The target was the crAss001_48 related protein from Streptococcus equi, and the binder was a nanobody.

Target sequence: MMFKKRIKDGKNHAIITGGAGYKTEDNKMKPHQKRFVEEYRQLTQRLSKLDKMLKKYAQGTLGFEPDCPIRLLQEQRRVMSEYVDILEARAKFEGVDLE

Starting nanobody: QVQLQESGGGLVQPGGSLRLSCSASGSTFLIRSTGWYRQALGKQRELVANILSPGSTYYIDSVKGRFTISRDNAKNMVYLQMNSLKPEDTAVYFCNAIARLSPYSVERADYWGQGTQVTVSS

Backbone model:
């Protein structure tokens, strides 16, 4: 069976699971599912910004000094990353397509 | 960049046990979650169990109490211990991993193994 590799188009698909018990045949999402997907999208965008800042800091190319200890920002990244992991797991169990 | 290999499938009688193994190689430090899915003949692939990077585990209702997902980080192995097997557990079982593209990227890819057949029949 195949190894799947994500393409570098930036919007590669999230996991599509067989747990689609909440989706109807006409593929309508319920209001709470739409809010869930939007929450996921916003969180990943904010995490991406934090990741980029931390990468520049580590490389010595950040054009300013952060206002708080860098270790605290690294902890924020860790917590946000775990939250993303939880949302993705929930999507698998709830049959929500995260795109 | 992540390769997955399942093993441990086979034929077993109802009430029996099997342990599935998933060996991960490549950029395994980027893995955020690993899971087991199954696909019975003529059916859609369904999630069975999931283990997240910190170690928390989650199961669908039909396998709770019978199946246990576990991980050995030193060996890059994830296991599915399947006890009290029933004919309805018959399926091809797939290992799946979600991994980041880099340490500073939110972009993720999913990787799949080839599948291993589990058959529960008298």
């Amino acid at each position: 069976m195949m190894f799947k590799k994500r393409i570098k188009d930036g919007k590669n698909h999230a996991i599509i699971t067989g747990g689609a018990g909440y989706k109807t045949e006409d593929n309508k999402m319920k209001p709470h599912q739409k809010r869930f997907v939007e929450e996921y999208r916003q969180l990943t965008q904010r995490l991406s910004k934090l990741d980029k800042m931390l990468k520049k800091y580590a490389q010595g190319t950040l054009g300013f000094e952060p206002d708080c200890p860098i270790r605290l920002l690294q902890e924020q990244r860790r917590v946000m990353s775990e939250y993303v992991d939880i949302l993705e797991a929930r999507a698998k169990f709830e049959g929500v397509d995260l795109e | 960049q992540v390769q997955l290999q399942e093993s441990g499938g086979g034929l077993v009688q109802p009430g029996g046990s099997l342990r599935l193994s998933c060996s991960a190689s490549g950029s395994t430090f980027l893995i955020r979650s690993t899971g087991w899915y199954r696909q019975a003949l003529g059916k859609q692939r369904e999630l069975v169990a999931n283990i997240l990077s910190p170690g928390s585990t989650y199961y669908i209702d039909s396998v709770k109490g019978r199946f246990t997902i576990s991980r050995d980080n030193a060996k890059n192995m994830v296991y599915l211990q399947m006890n009290s097997l029933k004919p309805e557990d018959t399926a091809v079982y797939f290992c799946n991993a979600i991994a980041r593209l880099s340490p500073y990227s939110v972009e993720r890819a999913d990787y799949w193994g080839q599948g291993t057949q589990v058959t529960v029949s008298s």

Residues are numbered sequentially along each chain, not by an antibody scheme. All structures were computed, and every verdict on binding is a prediction drawn from a modelled interface, not a measurement.

The starting design sat against a helical surface. Its Arg32 (CDR1) formed a salt bridge with target Asp85, while Arg108 (CDR3) paired with Asp85 and Glu88 and leaned on Val84. Framework Leu47 and Ile60 joined Tyr58 (CDR2) around target Phe93, with Leu47 also touching Lys92. Leu52 (CDR2) rested on target Ile86. In CDR3, Tyr104 lay against target Lys55, and Val106 against target Leu47 and Ser48.

## Trial 1

S33E (CDR1) and N96L (CDR3) replaced residues that grazed target Lys92, and Y104R removed the ring beside Lys55. Predicted binding was about unchanged, and the starting design remained the baseline. In a shifted pose, Glu33 paired with target Lys92 and Arg104 with Asp51. Arg104 also approached target Arg77, whose like charge may have offset those gains.

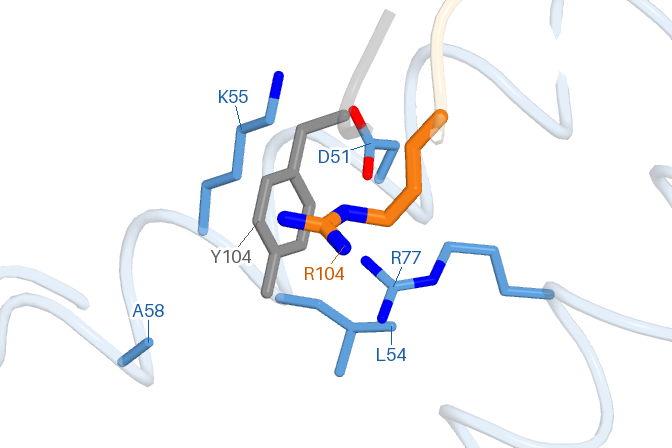
Y104R near target Asp51, Lys55 and Arg77, with the old side chain gray, the new one orange and target residues blue. Dashes in these pictures mark polar contacts in a single prediction; the text goes by what most predictions agree on, which may be fewer bonds.

## Trial 2

S33R, Y58Q, R100M and S105T came next. Tyr58 had rested on target Phe93, Ser33 and Ser105 had brushed Lys92 and Asp51 respectively, and Arg100 (CDR3) had no regular partner. The variant came out far behind in the prediction and could not be placed reliably. An arginine near target Lys92 may have been repelled.

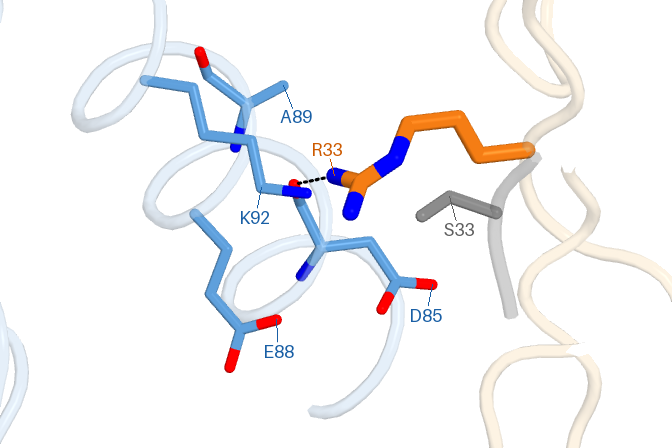
S33R with target Asp85, Glu88 and Lys92.

## Trial 3

R32N, L52Y and Y104K changed the residues touching target Asp85, Ile86 and Lys55, respectively. Together they were predicted to weaken binding greatly, and no dependable pose emerged. Asparagine cannot replace arginine's charge, and tyrosine may have been too bulky for leucine's place.

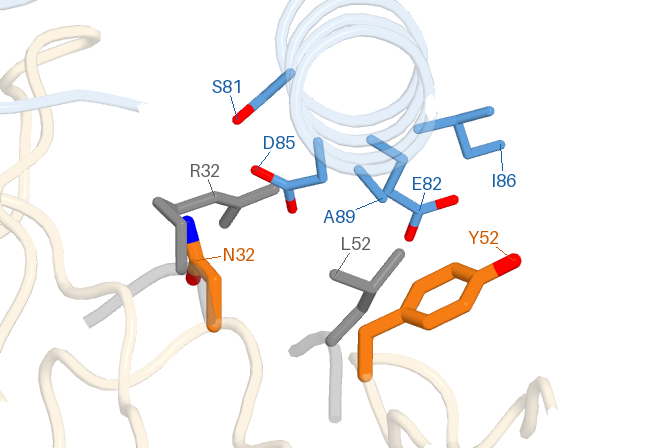
L52Y and R32N near target Asp85, Ile86 and Ala89.

## Trial 4

Y59E altered a CDR2 residue at the edge of target Phe93, Y104R the contact with Lys55, and R108K the partner of Asp85 and Glu88. The set came out behind in the prediction. Its placement was uncertain, so the contacts could not explain the loss.

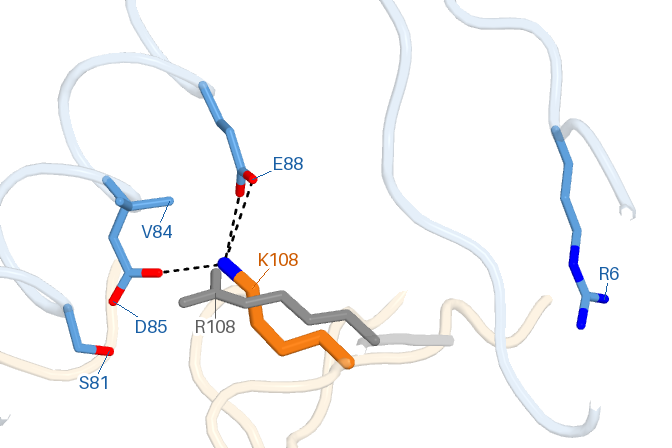
R108K with target Val84, Asp85 and Glu88.

## Trial 5

Within CDR2, L52R and Y58L replaced the side chains against target Ile86 and Phe93, and P54H a proline that skimmed Glu82. Predicted binding was severely impaired, with no trustworthy pose. Putting a charge against nonpolar Ile86 was one plausible cost.

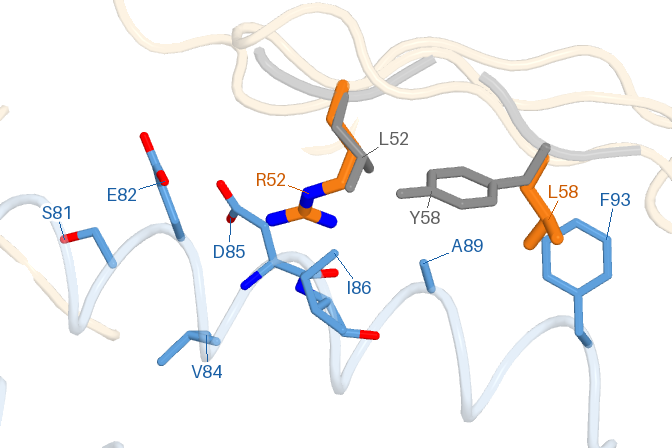
L52R and Y58L laid onto the baseline pose, near target Ile86 and Phe93.

## Trial 6

L52D, N96G and R108S affected the contact with target Ile86, a faint touch on Lys92, and the salt bridges to Asp85 and Glu88. The prediction put this variant far behind and left its position unresolved. Adding a negative charge while removing a positive one probably suited this acidic helix poorly.

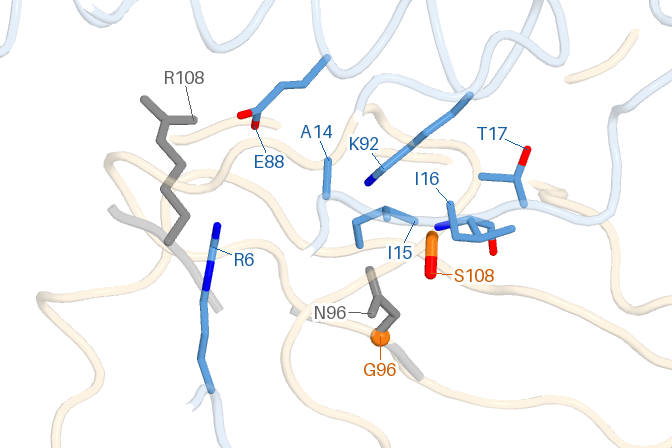
R108S and N96G laid onto the baseline pose, with target Glu88 and Lys92.

## Trial 7

In CDR3, L101R changed a residue with no consistent target contact, and Y104I the ring against target Lys55. The variant drew about level in the prediction and was not kept. The pose shifted, with Arg101 still unpartnered and Ile104 making a backbone hydrogen bond to Lys55. The aromatic ring appeared dispensable in this setting.

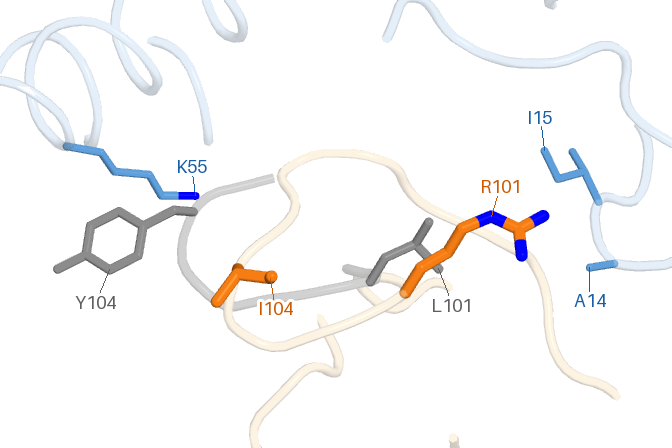
Y104I and L101R with target Ala14, Ile15 and Lys55, the old binder laid onto the new pose.

## Trial 8

This trial combined S53A, Y58N, I98N and R108K. Ser53 (CDR2) had no lasting contact, Tyr58 lay on target Phe93, Ile98 (CDR3) grazed Glu88 and Lys92, and Arg108 bridged Asp85 and Glu88. The replacements were predicted to strengthen binding greatly, and all entered the baseline.

Lys108 kept both salt bridges, and Asn58 stayed against Phe93. As the pose shifted, binder Asn50 reached Phe93 and binder Leu47 left Lys92. Smaller side chains may have let the nanobody settle better, though no single replacement could be credited, and R108K had also been in the losing set of trial 4.

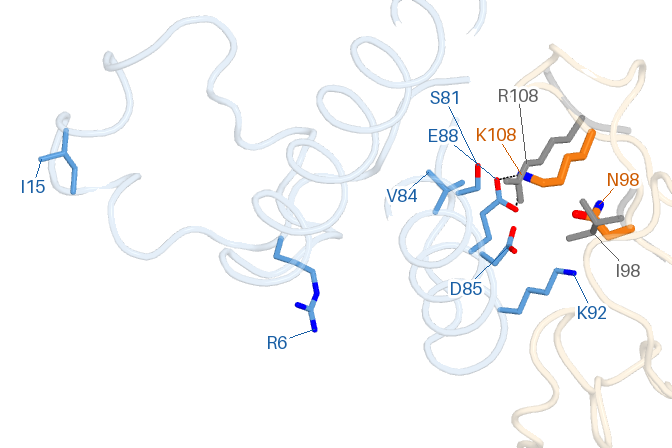
R108K and I98N near target Asp85, Glu88 and Lys92.

## Trial 9

S33D, N58F, Y104S and D110S followed. Ser33 had brushed target Lys92, Asn58 had touched Phe93, Tyr104 had lain along Leu54 and Lys55, and Asp110 (CDR3) had no stable partner. The design came out behind in the prediction. Asp33 paired with Lys92 and Phe58 met Phe93, but Ser104 hardly reached the target. The shifted binder also lost packing against target Asp85, Glu82 and Ser48, which may have outweighed the new salt bridge.

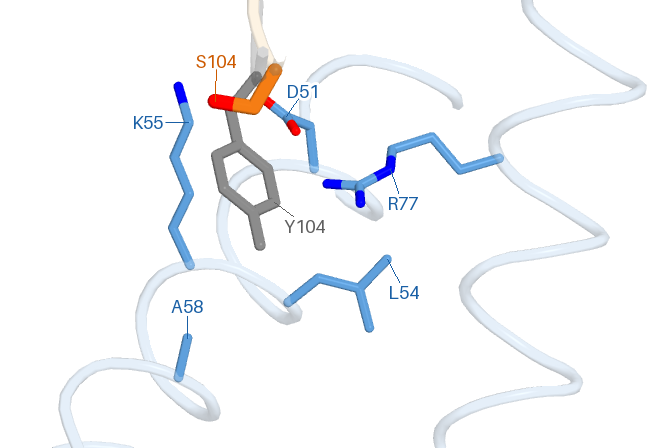
Y104S with target Asp51, Leu54, Lys55 and Arg77.

## Trial 10

N58Y and N98I restored starting residues where one asparagine touched target Phe93 and the other skimmed Glu88 and Lys92. The pair was predicted to improve binding and was carried forward.

Tyr58 kept the Phe93 contact, while binder Ile98 and Leu47 settled against Lys92, plausibly along its nonpolar stem. In the shifted pose, Arg100 traded a hydrogen bond to target Ser81 for salt bridges with Asp85 and Glu88, and Lys108 let go of Asp85. Only S53A and R108K now differed from the start, so together they accounted for the predicted gain over it.

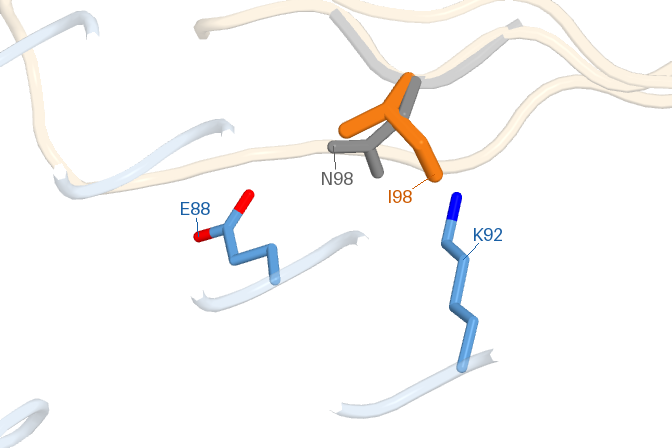
N98I beside target Glu88 and Lys92, the old binder laid onto the new pose.

## Trial 11

L52F and R100Y replaced the leucine on target Ile86 and the arginine bridging Asp85 and Glu88. With them came S102T, at the fringe of target Lys55, and S105P, at a position without a regular contact. Predicted binding weakened sharply, and no reliable pose was found. Losing Arg100's charge was a likely cause, although proline could also have distorted CDR3.

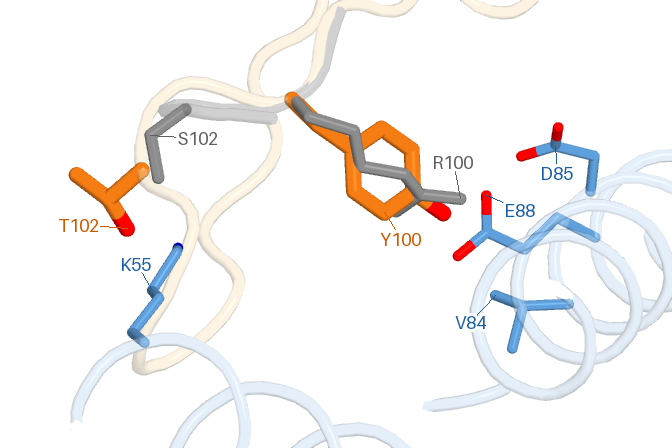
R100Y and S102T laid onto the baseline pose, with target Lys55, Asp85 and Glu88.

## Trial 12

S33A, P54G and S102A trimmed residues that only grazed target Lys92, Glu82 and Lys55. The prediction barely moved, and the baseline stood. None of the new residues held a contact, although a shift brought Leu52 onto target Ala89 and Tyr104 onto Asp51. The trimmed side chains seemed to contribute little.

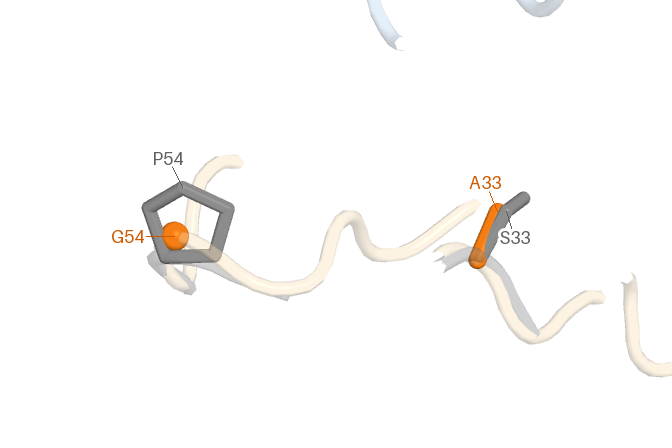
S33A and P54G, the old binder laid onto the new pose, with no target residue near enough to draw.

## Trial 13

The replacements were L52F, Y58F, Y59F and I98M. Leu52 had rested on target Ile86, Tyr58 and more faintly Tyr59 on Phe93, and Ile98 on Lys92. This combination was predicted to impair binding.

Phe52 moved to target Ala89, Lys92 and Phe93, and Phe58 also touched the latter two. Phe59 had no steady partner and Met98 only brushed Glu88, with which Lys108 gained a salt bridge. Binder Asn50 and Ile60 lost Phe93, suggesting that the new rings displaced existing packing.

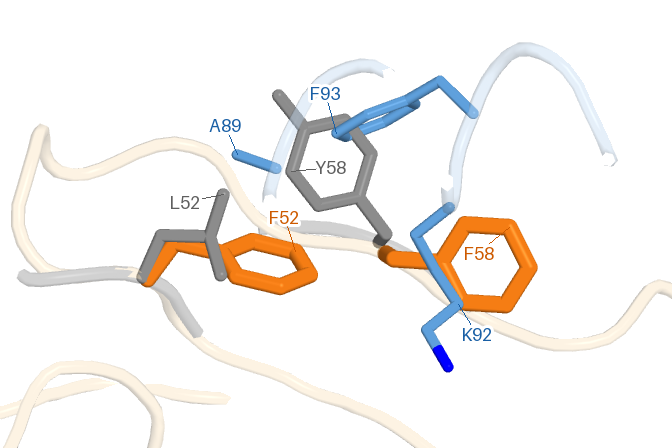
L52F and Y58F with target Ala89, Lys92 and Phe93, the old binder laid onto the new pose.

## Trial 14

L52Y, Y58R and K108E changed the side chains lying against target Ile86, Phe93 and Glu88. The variant fell far behind in the prediction, without a credible placement. Glu108 would have faced a like charge at Glu88, a probable penalty alongside the added bulk at position 52.

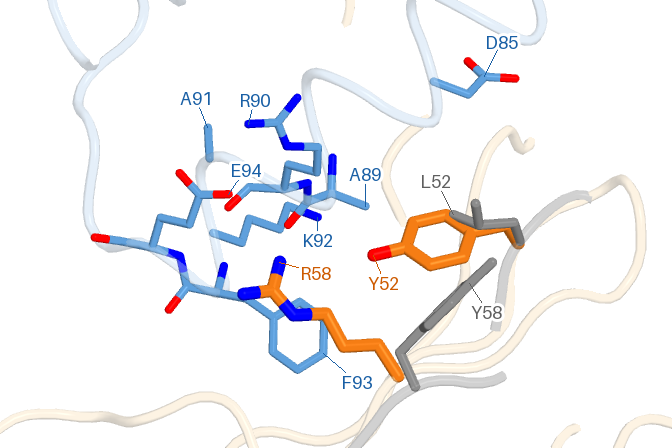
L52Y and Y58R laid onto the baseline pose, near target Ala89, Lys92 and Phe93.

## Trial 15

I98Y, S105R and K108H all fell in CDR3, where Ile98 touched target Lys92, Ser105 had no consistent partner, and Lys108 lay against Glu88. Binding was predicted to weaken greatly, and the pose was uncertain. Histidine, shorter and mostly neutral, was probably a poor substitute for lysine, and Tyr98 may have crowded the interface.

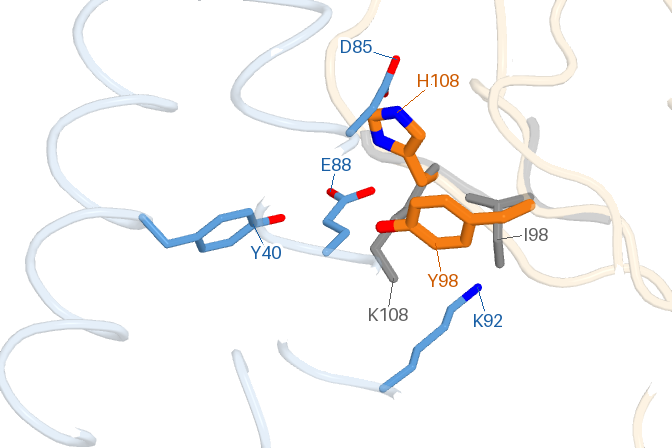
I98Y and K108H laid onto the baseline pose, with target Tyr40, Glu88 and Lys92.

## Trial 16

P54G, Y58N and D110E replaced a proline grazing target Glu82, the tyrosine on Phe93, and an aspartate without a stable contact. The design came out ahead in the prediction and became the baseline.

Glu110 formed a salt bridge with target Lys92, plausibly because glutamate reaches one carbon farther than aspartate. Gly54 and Asn58 kept their predecessors' contacts. Leu52 gained target Ala89, Tyr104 gained Asp51, and Lys108 paired with Glu88, while Ile98 left Lys92. The new charge pairs offered a likely explanation, but D110E was not tested alone.

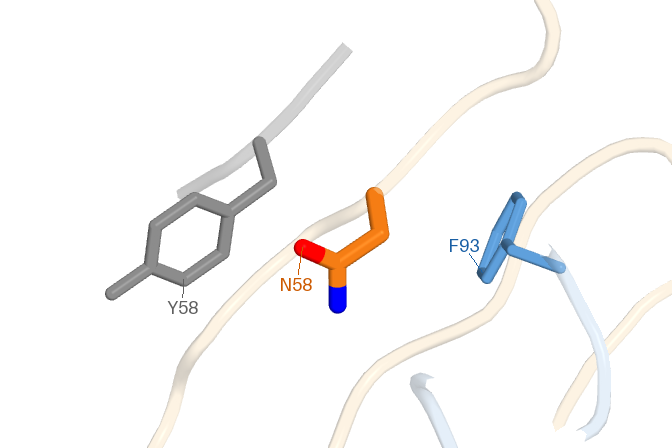
Y58N beside target Phe93.

## Trial 17

N58F changed the residue on target Phe93, and K108R the lysine paired with Glu88 and Glu99. They were predicted to impair binding severely. Both new residues kept those partners, and Arg108 added a hydrogen bond to target Tyr40. However, the pose shifted, and Arg100 left target Asp85 for Asp51, close to positive Arg77. Binder Leu47 lost Lys92 and Asn50 lost Phe93. The larger side chains may have preserved their own contacts at the expense of the wider fit.

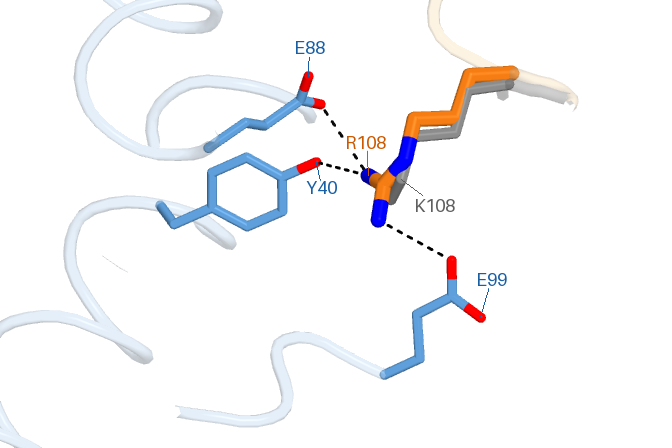
K108R with target Tyr40, Glu88 and Glu99, the old binder laid onto the new pose.

## Trial 18

R32K and R100K replaced arginines paired with target Asp85 and, for Arg100, also Glu88. N50F and N58Q enlarged the CDR2 asparagines against Phe93. The variant came out far behind in the prediction and had no dependable pose. Lysine keeps the charge but may have missed arginine's reach and hydrogen bonding, and crowding at Phe93 was also possible.

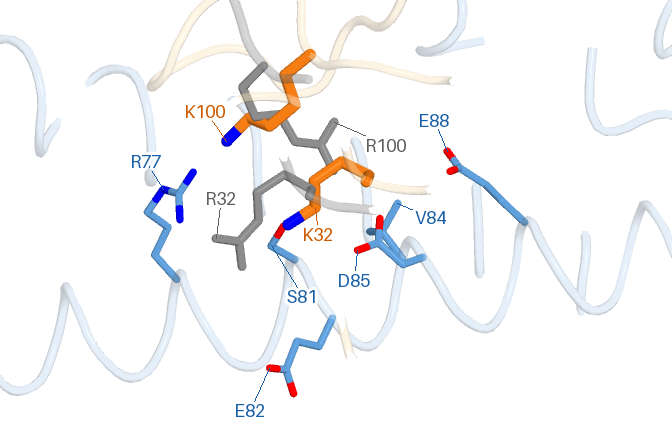
R32K and R100K near target Ser81, Asp85 and Glu88.

## The final design

The best design came from trial 16. It carried S53A, P54G, Y58N, R108K and D110E, had a confidently modelled interface, and came out far ahead of the start in the prediction.

Final nanobody: QVQLQESGGGLVQPGGSLRLSCSASGSTFLIRSTGWYRQALGKQRELVANILAGGSTNYIDSVKGRFTISRDNAKNMVYLQMNSLKPEDTAVYFCNAIARLSPYSVEKAEYWGQGTQVTVSS

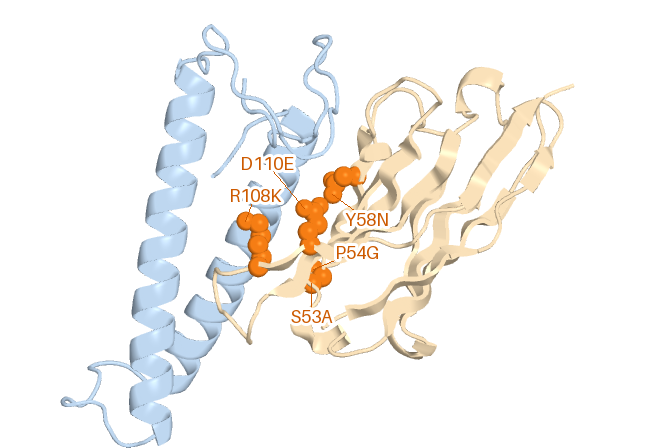
The final complex, with the target pale blue, the binder pale orange and side chains differing from the start as orange spheres.

## What this target wants

The predictions favored positive side chains facing the target's acidic patch: Arg32 at Asp85, Arg100 at Asp85 and Glu88, and Lys108 at Glu88 and Glu99. Binder Glu110 complemented the neighboring target Lys92. They also favored compact packing, with Leu52 on target Ile86 and Ala89, and binder Leu47, Asn50, Asn58 and Ile60 around Phe93. Position 58 accommodated tyrosine as well as asparagine. CDR3 extended the interface through Val106 on target Thr44 and Leu47, a backbone hydrogen bond from Pro103 to Lys55, and the more tolerant Tyr104 on Asp51, Arg77 and Ser81.

Because replacements came in groups, the warnings rest on patterns. Every variant that made Leu52 aromatic or charged fell behind, as did every one that replaced Arg32 or Arg100, removed the positive charge at 108, or put phenylalanine at 58. Overall, the predictions favored matched charges and side chains sized to preserve the surrounding fit over added bulk.